Changing a minibinder against a MerR family regulator

The target is a MerR family transcriptional regulator from Sulfuriferula.

Target sequence: MTITAIIIDDCRLNLADLAHSCGVSQEWIIERVQAGLLCAPATDLSRNCFTSAELTRTRRLRNVERSFDANPELAALVVDMMEEIQRLKSGFNRINDDLIDL

Starting binder, 64 residues: MSRKELKKELKKRFERYKKRVREKAKEQSGASEEKVNEFLEELEREFNGFIEEIDRAEEEEEEE

Predicted starting complex, target first:
Amino acid sequence: MTITAIIIDDCRLNLADLAHSCGVSQEWIIERVQAGLLCAPATDLSRNCFTSAELTRTRRLRNVERSFDANPELAALVVDMMEEIQRLKSGFNRINDDLIDL
Amino acid sequence: MSRKELKKELKKRFERYKKRVREKAKEQSGASEEKVNEFLEELEREFNGFIEEIDRAEEEEEEE
Repeated sequence: MTITAIIIDDCRLNLADLAHSCGVSQEWIIERVQAGLLCAPATDLSRNCFTSAELTRTRRLRNVERSFDANPELAALVVDMMEEIQRLKSGFNRINDDLIDL
Repeated sequence: MSRKELKKELKKRFERYKKRVREKAKEQSGASEEKVNEFLEELEREFNGFIEEIDRAEEEEEEE
């Protein structure tokens, strides 16, 4: 109840839902949260607390691990690269728009 | 930050990430260096596509 009122977004998954959506076990997710490789949006993961952002990162991590038998830490570093590139692309689009408007 | 400086910074960060990934892969027995290189090549293709977007923006400025 309080968590629902505090964490307001349009896509909230509990741990079981996240695991199902990503095709992984709940233990797979827990291990990566405990290792700091996936964000824990709340202390109680059994509640509906995972957002679309966490879903996207979880799928990326799964895909990278699957693609070359990487351990989770190596796969997370690759995902960090992908996410950093995306953040920089978003920042560039705003800079480019400002230059054009000048 | 100019587009030229942005490209330089992006390339620097990308090379740093590649180095870190290769070093981490050496620490992980069982990880194939060939598979690591394959992933880095795929990511580099995505990165180069982004650099081309920056180049396209520069081309647009030249048309004025």

Nothing here has been measured: every structure and every effect on binding is a computed prediction.

Design 1. Engineered into the starting binder, our first template, glutamine 28 to alanine and glutamate 61 to tyrosine loosen predicted binding. The binder's Gln28 sits in the loop between its two helices and hydrogen bonds to target Asn71, which alanine's methyl group cannot do. Glu61, in the second helix, has no steady partner. The lost amide is the likelier cause, but the variant has no reliable modelled placement to confirm it.

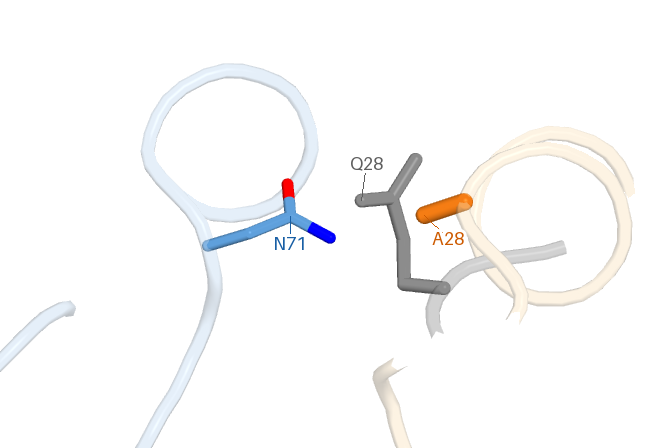
Glutamine 28 to alanine beside target Asn71, with the old side chain in gray, the new one in orange and the target in blue. Here and below, any dashes link polar atoms that lie close in one sampled model; the text follows the consensus of the predictions, so the two can differ.

Design 2. If valine 36 to isoleucine and leucine 40 to glutamate are introduced, binding is expected to weaken. In the template, these second-helix residues rest against target Phe68 and Met81, respectively. The new arrangement is uncertain, though pressing a charged carboxylate against a greasy methionine is plausibly the more costly change.

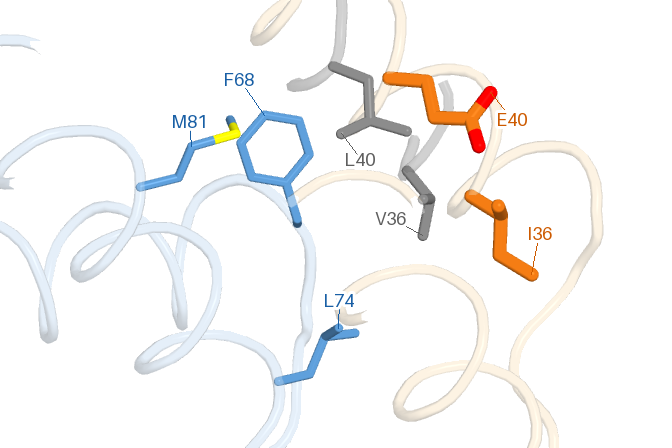
Valine 36 to isoleucine and leucine 40 to glutamate, with target Phe68, Leu74 and Met81.

Design 3. Tyrosine 17 to tryptophan with lysine 35 to arginine appears to have little effect on predicted binding, so the template stays. On the binder's first helix, Tyr17 lies across target Leu77, Asp80, Met81 and Glu84. Tryptophan covers Leu77, Val78 and Met81 and hydrogen bonds to the Leu77 backbone. On the second helix, arginine only grazes the target, giving up lysine's salt bridge to Asp69 and its packing against Phe68. Gains and losses may cancel.

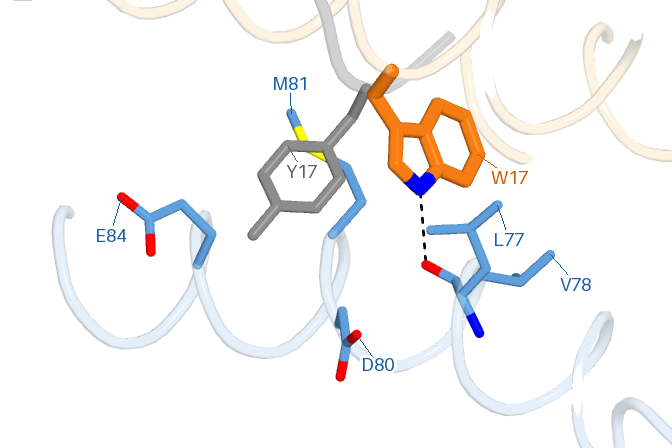
Tyrosine 17 to tryptophan among target Leu77, Val78, Asp80, Met81 and Glu84.

Design 4. With phenylalanine 14 to glutamine and arginine 20 to tyrosine, the modelled complex seems more loosely bound. In the template's first helix, Phe14 meets target Met81 and Ile85, while Arg20 leans on target Leu77. Polar glutamine is probably a poor substitute for a ring on that hydrophobic patch, but the variant cannot be placed with confidence and either change could contribute.

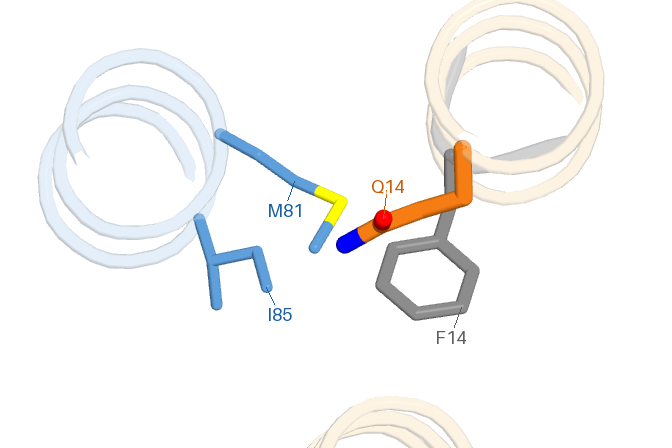
Phenylalanine 14 to glutamine next to target Met81 and Ile85.

Design 5. Once alanine 31 to aspartate and isoleucine 54 to lysine are in the sequence, predicted affinity is higher, and this becomes the template. Binder Lys54 keeps isoleucine's contact with target Phe92 and adds a hydrogen bond to target Asn93, a job suited to a hydrocarbon stem with a polar tip. Binder Asp31 gives up alanine's faint touch on target Leu74, though an aspartate near the start of a helix can stabilize it. Either change may help, and the gain comes despite binder Lys35 losing its salt bridge to target Asp69.

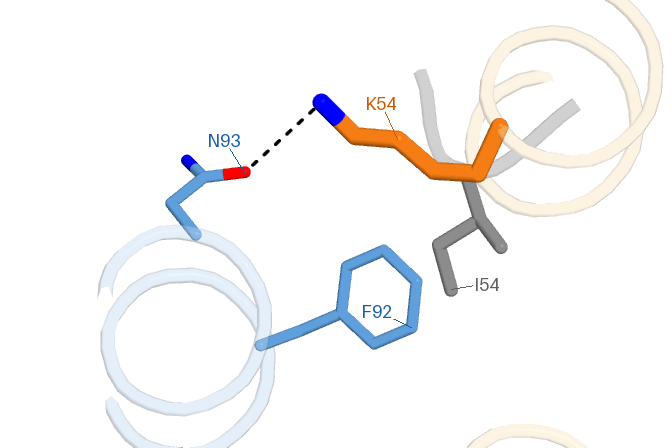
Isoleucine 54 to lysine with target Phe92 and Asn93.

Design 6. With phenylalanine 14 to glutamate and alanine 25 to valine, the binder is predicted to bind much less tightly. No dependable bound structure emerges, so the explanation rests on the template. Glutamate would bring a charge to target Met81 and Ile85, and valine would add a branch where the first helix's small Ala25 fits against target Leu74. Both designs with a polar replacement for Phe14 lose ground.

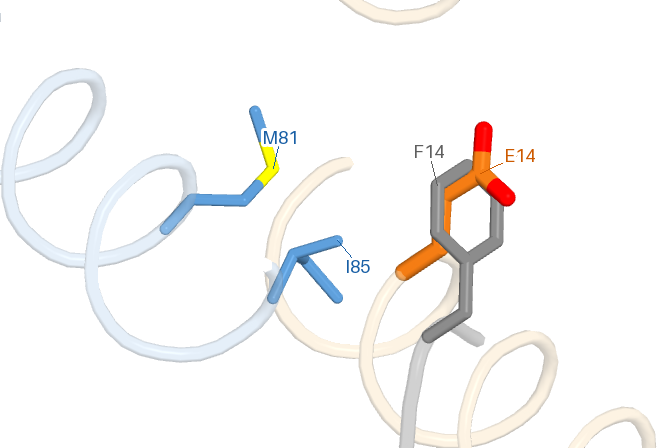
Phenylalanine 14 to glutamate next to target Met81 and Ile85.

Design 7. Built into the template, alanine 25 to leucine and glutamate 61 to proline greatly loosen predicted binding. Leucine may be too bulky for alanine's place against target Leu74. Binder position 61 has no lasting target contact, but proline could disrupt the end of the second helix. The variant's placement is too uncertain to tell these ideas apart.

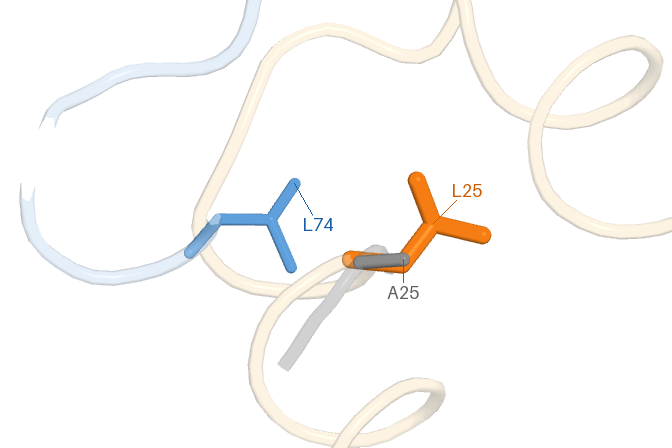
Alanine 25 to leucine near target Leu74, with the variant laid onto the template's pose.

Design 8. If methionine 1 to proline and tyrosine 17 to methionine are introduced, binding is expected to improve greatly, and both enter the template. Binder Pro1 just brushes target Leu99, whereas Met1 has no steady contact. Binder Met17 keeps tyrosine's packing against target Met81 and Glu84 but leaves Asp80. A flexible hydrophobic side chain is reasonable here, yet these contacts do not explain so large a gain.

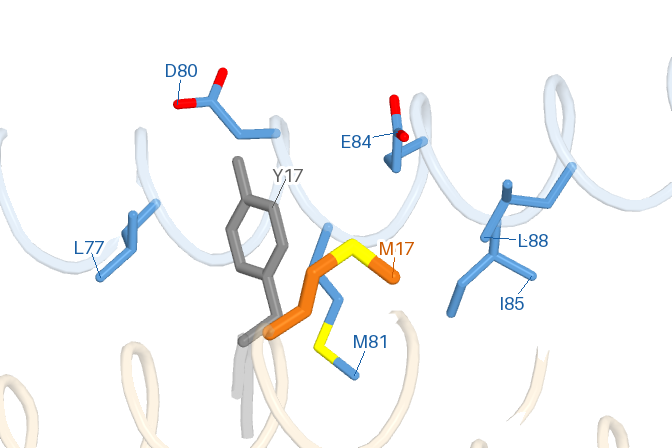
Tyrosine 17 to methionine, with target residues including Asp80, Met81 and Glu84.

Design 9. Alanine 25 to glycine with phenylalanine 39 to leucine appears to impair predicted binding severely. Glycine removes the methyl group that meets target Leu74 and tends to destabilize helices. Phe39, on the binder's second helix, spans target Phe68, Val78 and Met82, a surface that leucine may fill less well. Both are inferences, since the model finds no convincing arrangement.

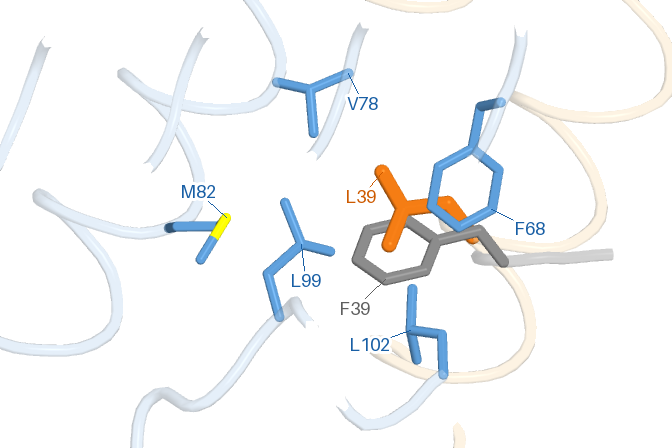
Phenylalanine 39 to leucine, with target residues including Phe68, Val78 and Met82.

Design 10. With glutamine 28 to lysine and serine 32 to tryptophan, the computed complex seems far more loosely bound. In the template, Gln28 hydrogen bonds to the side chain and backbone of target Asn71, and Ser32 to the backbone of target Phe68 and Asp69. Such bonds need a close, well-aligned approach. A charged lysine and a bulky tryptophan probably spoil it, although their own contacts are unresolved.

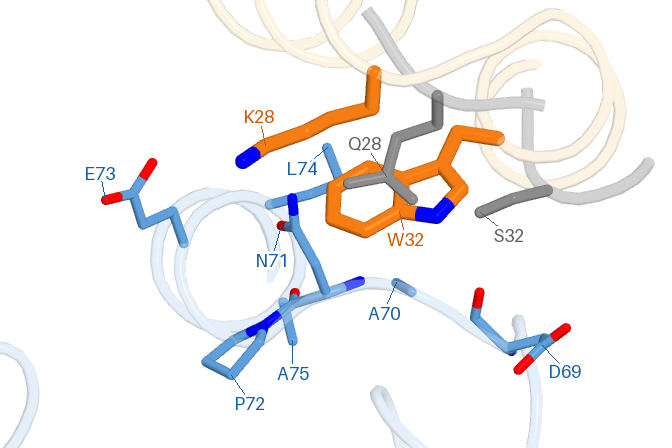
Serine 32 to tryptophan and glutamine 28 to lysine, laid onto the template's pose beside target Asp69 through Ala75.

Design 11. Once methionine 17 to tyrosine and phenylalanine 47 to valine are in place, predicted affinity is higher, giving a new template. The restored Tyr17 again covers target Leu77, Asp80, Met81 and Glu84. On the binder's second helix, Val47 meets target Ile85, whereas Phe47 has no steady contact in the preceding template. Binder Leu10 also reaches Ile85, and binder Phe39 gains target Met81 as Phe14 loses it. Because the opposite change at position 17 is part of the gain in design 8, valine may be letting the helices settle better, but its effect is not isolated.

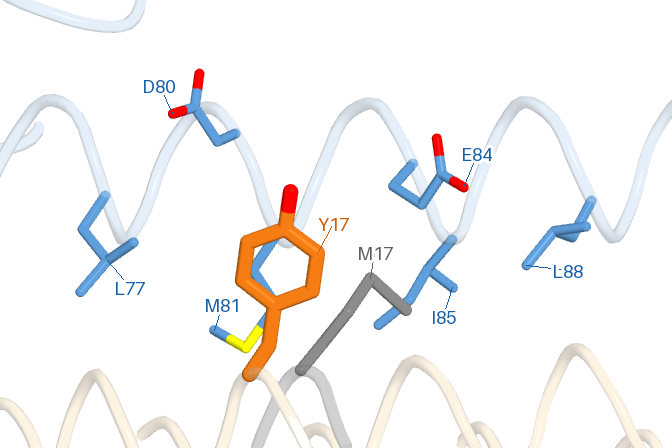
Methionine 17 to tyrosine, with target residues including Leu77, Asp80, Met81 and Glu84.

Design 12. With arginine 3 to leucine and lysine 24 to methionine, the binder is predicted to bind about as tightly, and the template is kept. At the start of the first helix, Leu3 rests on target Phe92 as arginine does. Near its other end, Met24 extends lysine's contact with target Leu74 to Glu73 and Leu77. Touching more residues brings no net benefit in this pair.

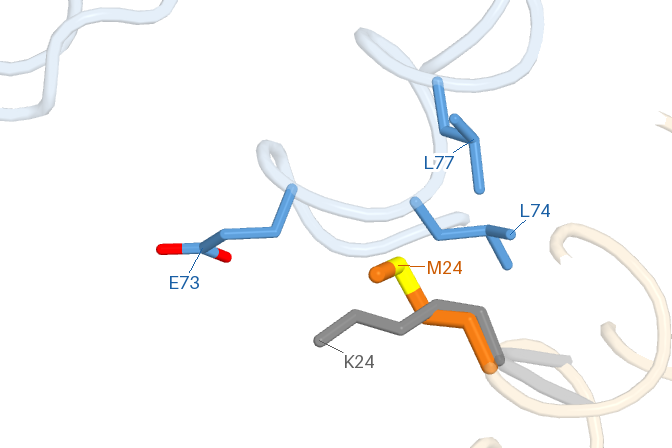
Lysine 24 to methionine with target Glu73, Leu74 and Leu77.

Design 13. Engineered into the template, glycine 30 to serine and phenylalanine 39 to leucine sharply loosen predicted binding. Binder Leu39 retains target Phe68, Val78 and Met82 but falls short of Met81. Neither residue at binder position 30 holds a target contact, though replacing glycine beside a loop can alter the turn, and nearby Ser32 loses its hydrogen bond to the backbone of target Phe68. Poorer packing and a shifted turn could both matter.

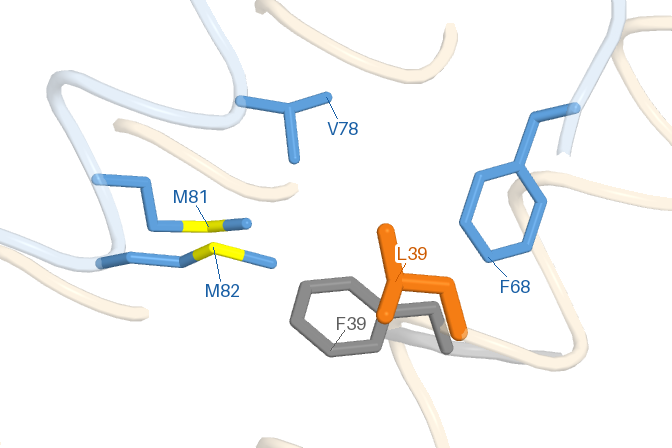
Phenylalanine 39 to leucine among target Phe68, Val78, Met81 and Met82.

Design 14. If valine 21 to isoleucine and phenylalanine 50 to leucine are introduced, binding is expected to weaken greatly. On the first helix, Ile21 meets the same target residues as valine (Leu77, Val78 and Met81), so its extra carbon may simply crowd them. On the second, Leu50 keeps target Lys89 but loses Phe92, suggesting that the contact between aromatic rings is valuable. Binder Val47 also comes away from target Ile85.

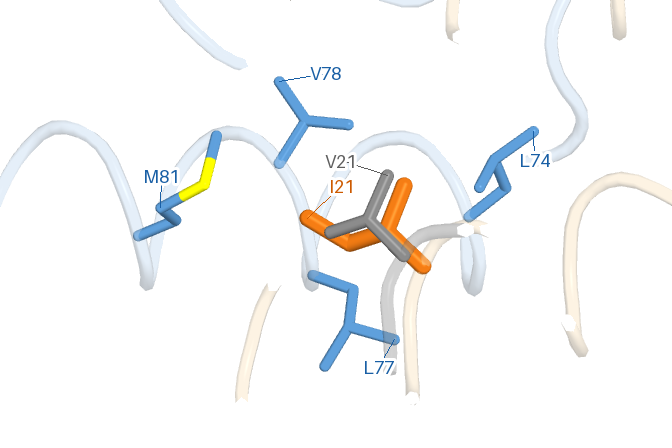
Valine 21 to isoleucine with target Leu74, Leu77, Val78 and Met81.

Design 15. Tyrosine 17 to histidine with lysine 24 to leucine appears to impair modelled binding badly. The smaller, polar His17 no longer reaches target Leu77, and binder Val21 and Phe39 both lose target Met81. Binder Leu24 has the same partners as the tolerated methionine in design 12. That casts suspicion on histidine, which is less hydrophobic than tyrosine, tryptophan or methionine, without clearing leucine.

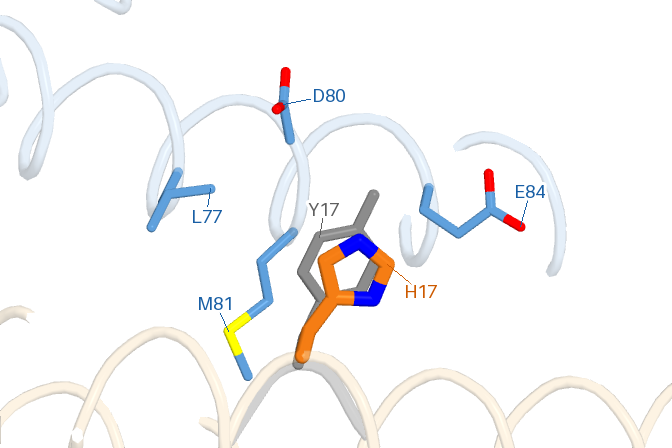
Tyrosine 17 to histidine with target Leu77, Asp80, Met81 and Glu84.

Design 16. With glutamine 28 to serine and aspartate 31 to isoleucine, the predicted complex seems much more loosely bound. Binder Ser28 hydrogen bonds to target Asn71 but lacks glutamine's backbone bond and packing. Unlike aspartate, Ile31 presses against target Phe68, Ala70 and Leu74. Meanwhile, binder Ser32 loses its bonds to the target backbone, and binder Ala25 leaves Leu74. The new hydrophobic contact seems to displace more useful ones.

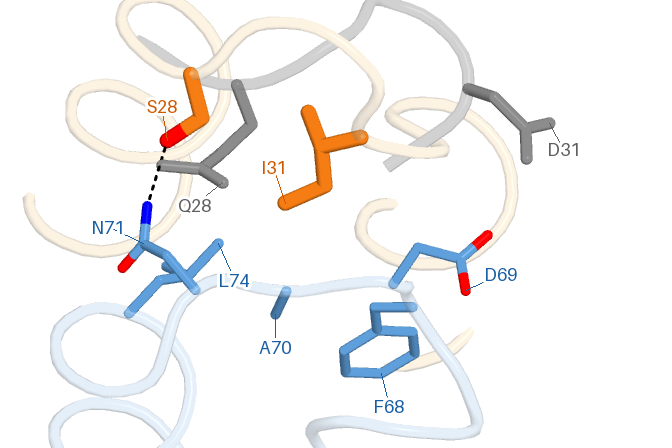
Glutamine 28 to serine and aspartate 31 to isoleucine, with target Phe68 through Asn71 and Leu74.

Design 17. Once arginine 3 to leucine and leucine 6 to isoleucine are in the sequence, computed affinity is lower. Both first-helix positions still touch target Phe92, and position 6 keeps target Ile95, so their contacts do not explain the drop. Since Leu3 is tolerated in design 12, isoleucine's different branching is a possible cause, though Met24 could be masking a cost in that earlier pair.

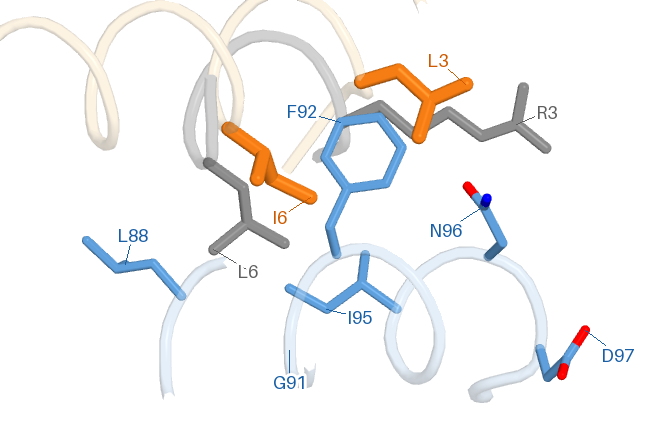
Arginine 3 to leucine and leucine 6 to isoleucine, with target residues including Leu88, Phe92 and Ile95.

Design 18. With valine 21 to isoleucine and phenylalanine 39 to leucine, the binder is predicted to bind far less tightly. Again Ile21 keeps valine's partners while Leu39 loses target Met81. Binder Val36 also parts from target Phe68, and binder Ser32 from the backbone of target Asp69. Every design containing either change falls steeply, although neither is tested alone.

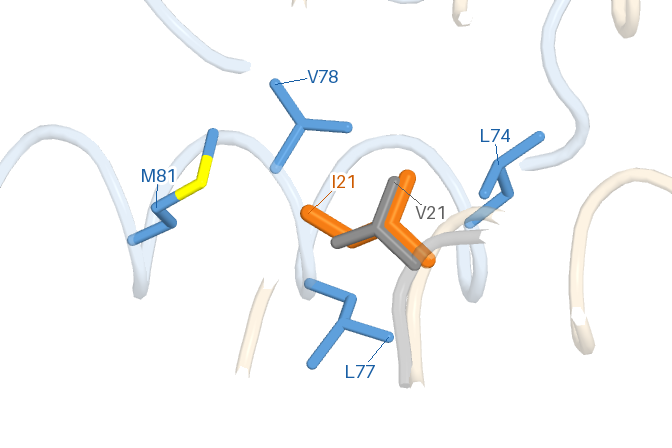
Valine 21 to isoleucine beside target Leu74, Leu77, Val78 and Met81.

The best binder overall is design 11, with far better predicted binding than the start. It carries methionine 1 to proline, alanine 31 to aspartate, phenylalanine 47 to valine and isoleucine 54 to lysine.

Final sequence: PSRKELKKELKKRFERYKKRVREKAKEQSGDSEEKVNEFLEELEREVNGFIEEKDRAEEEEEEE

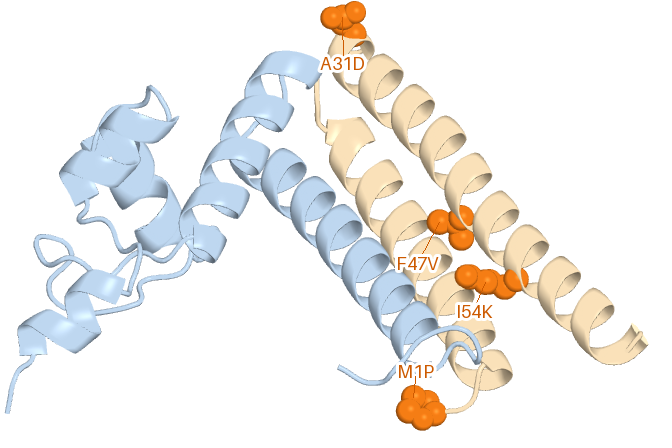
The whole final complex, with the target in pale blue, the binder in pale orange and the side chains that differ from the start as orange spheres.

The predictions favor a binder whose two helices cover the target's hydrophobic strip from Phe68 and Leu74, through Met81 and Ile85, to Phe92. Because changes come in pairs, the preferences at single positions are inferences. On the binder, they point to phenylalanine at 14, 39 and 50, compact valine at 21 and 47, alanine at 25 and leucine at 6. Position 17 accepts a sizeable, mostly hydrophobic side chain such as tyrosine or methionine.

Around this core, the favored design uses Gln28 and Ser32 to hydrogen bond to the target backbone at Phe68, Asp69 and Asn71. Its Arg13 and Glu46 form salt bridges with target Glu84 and Lys89, and its Lys54 lies against target Phe92. The predictions argue against polar or charged replacements at binder positions 14 and 40, leucine in place of the rings at 39 and 50, resizing Ala25, and adding bulk at 31 or 32 at the expense of those backbone hydrogen bonds.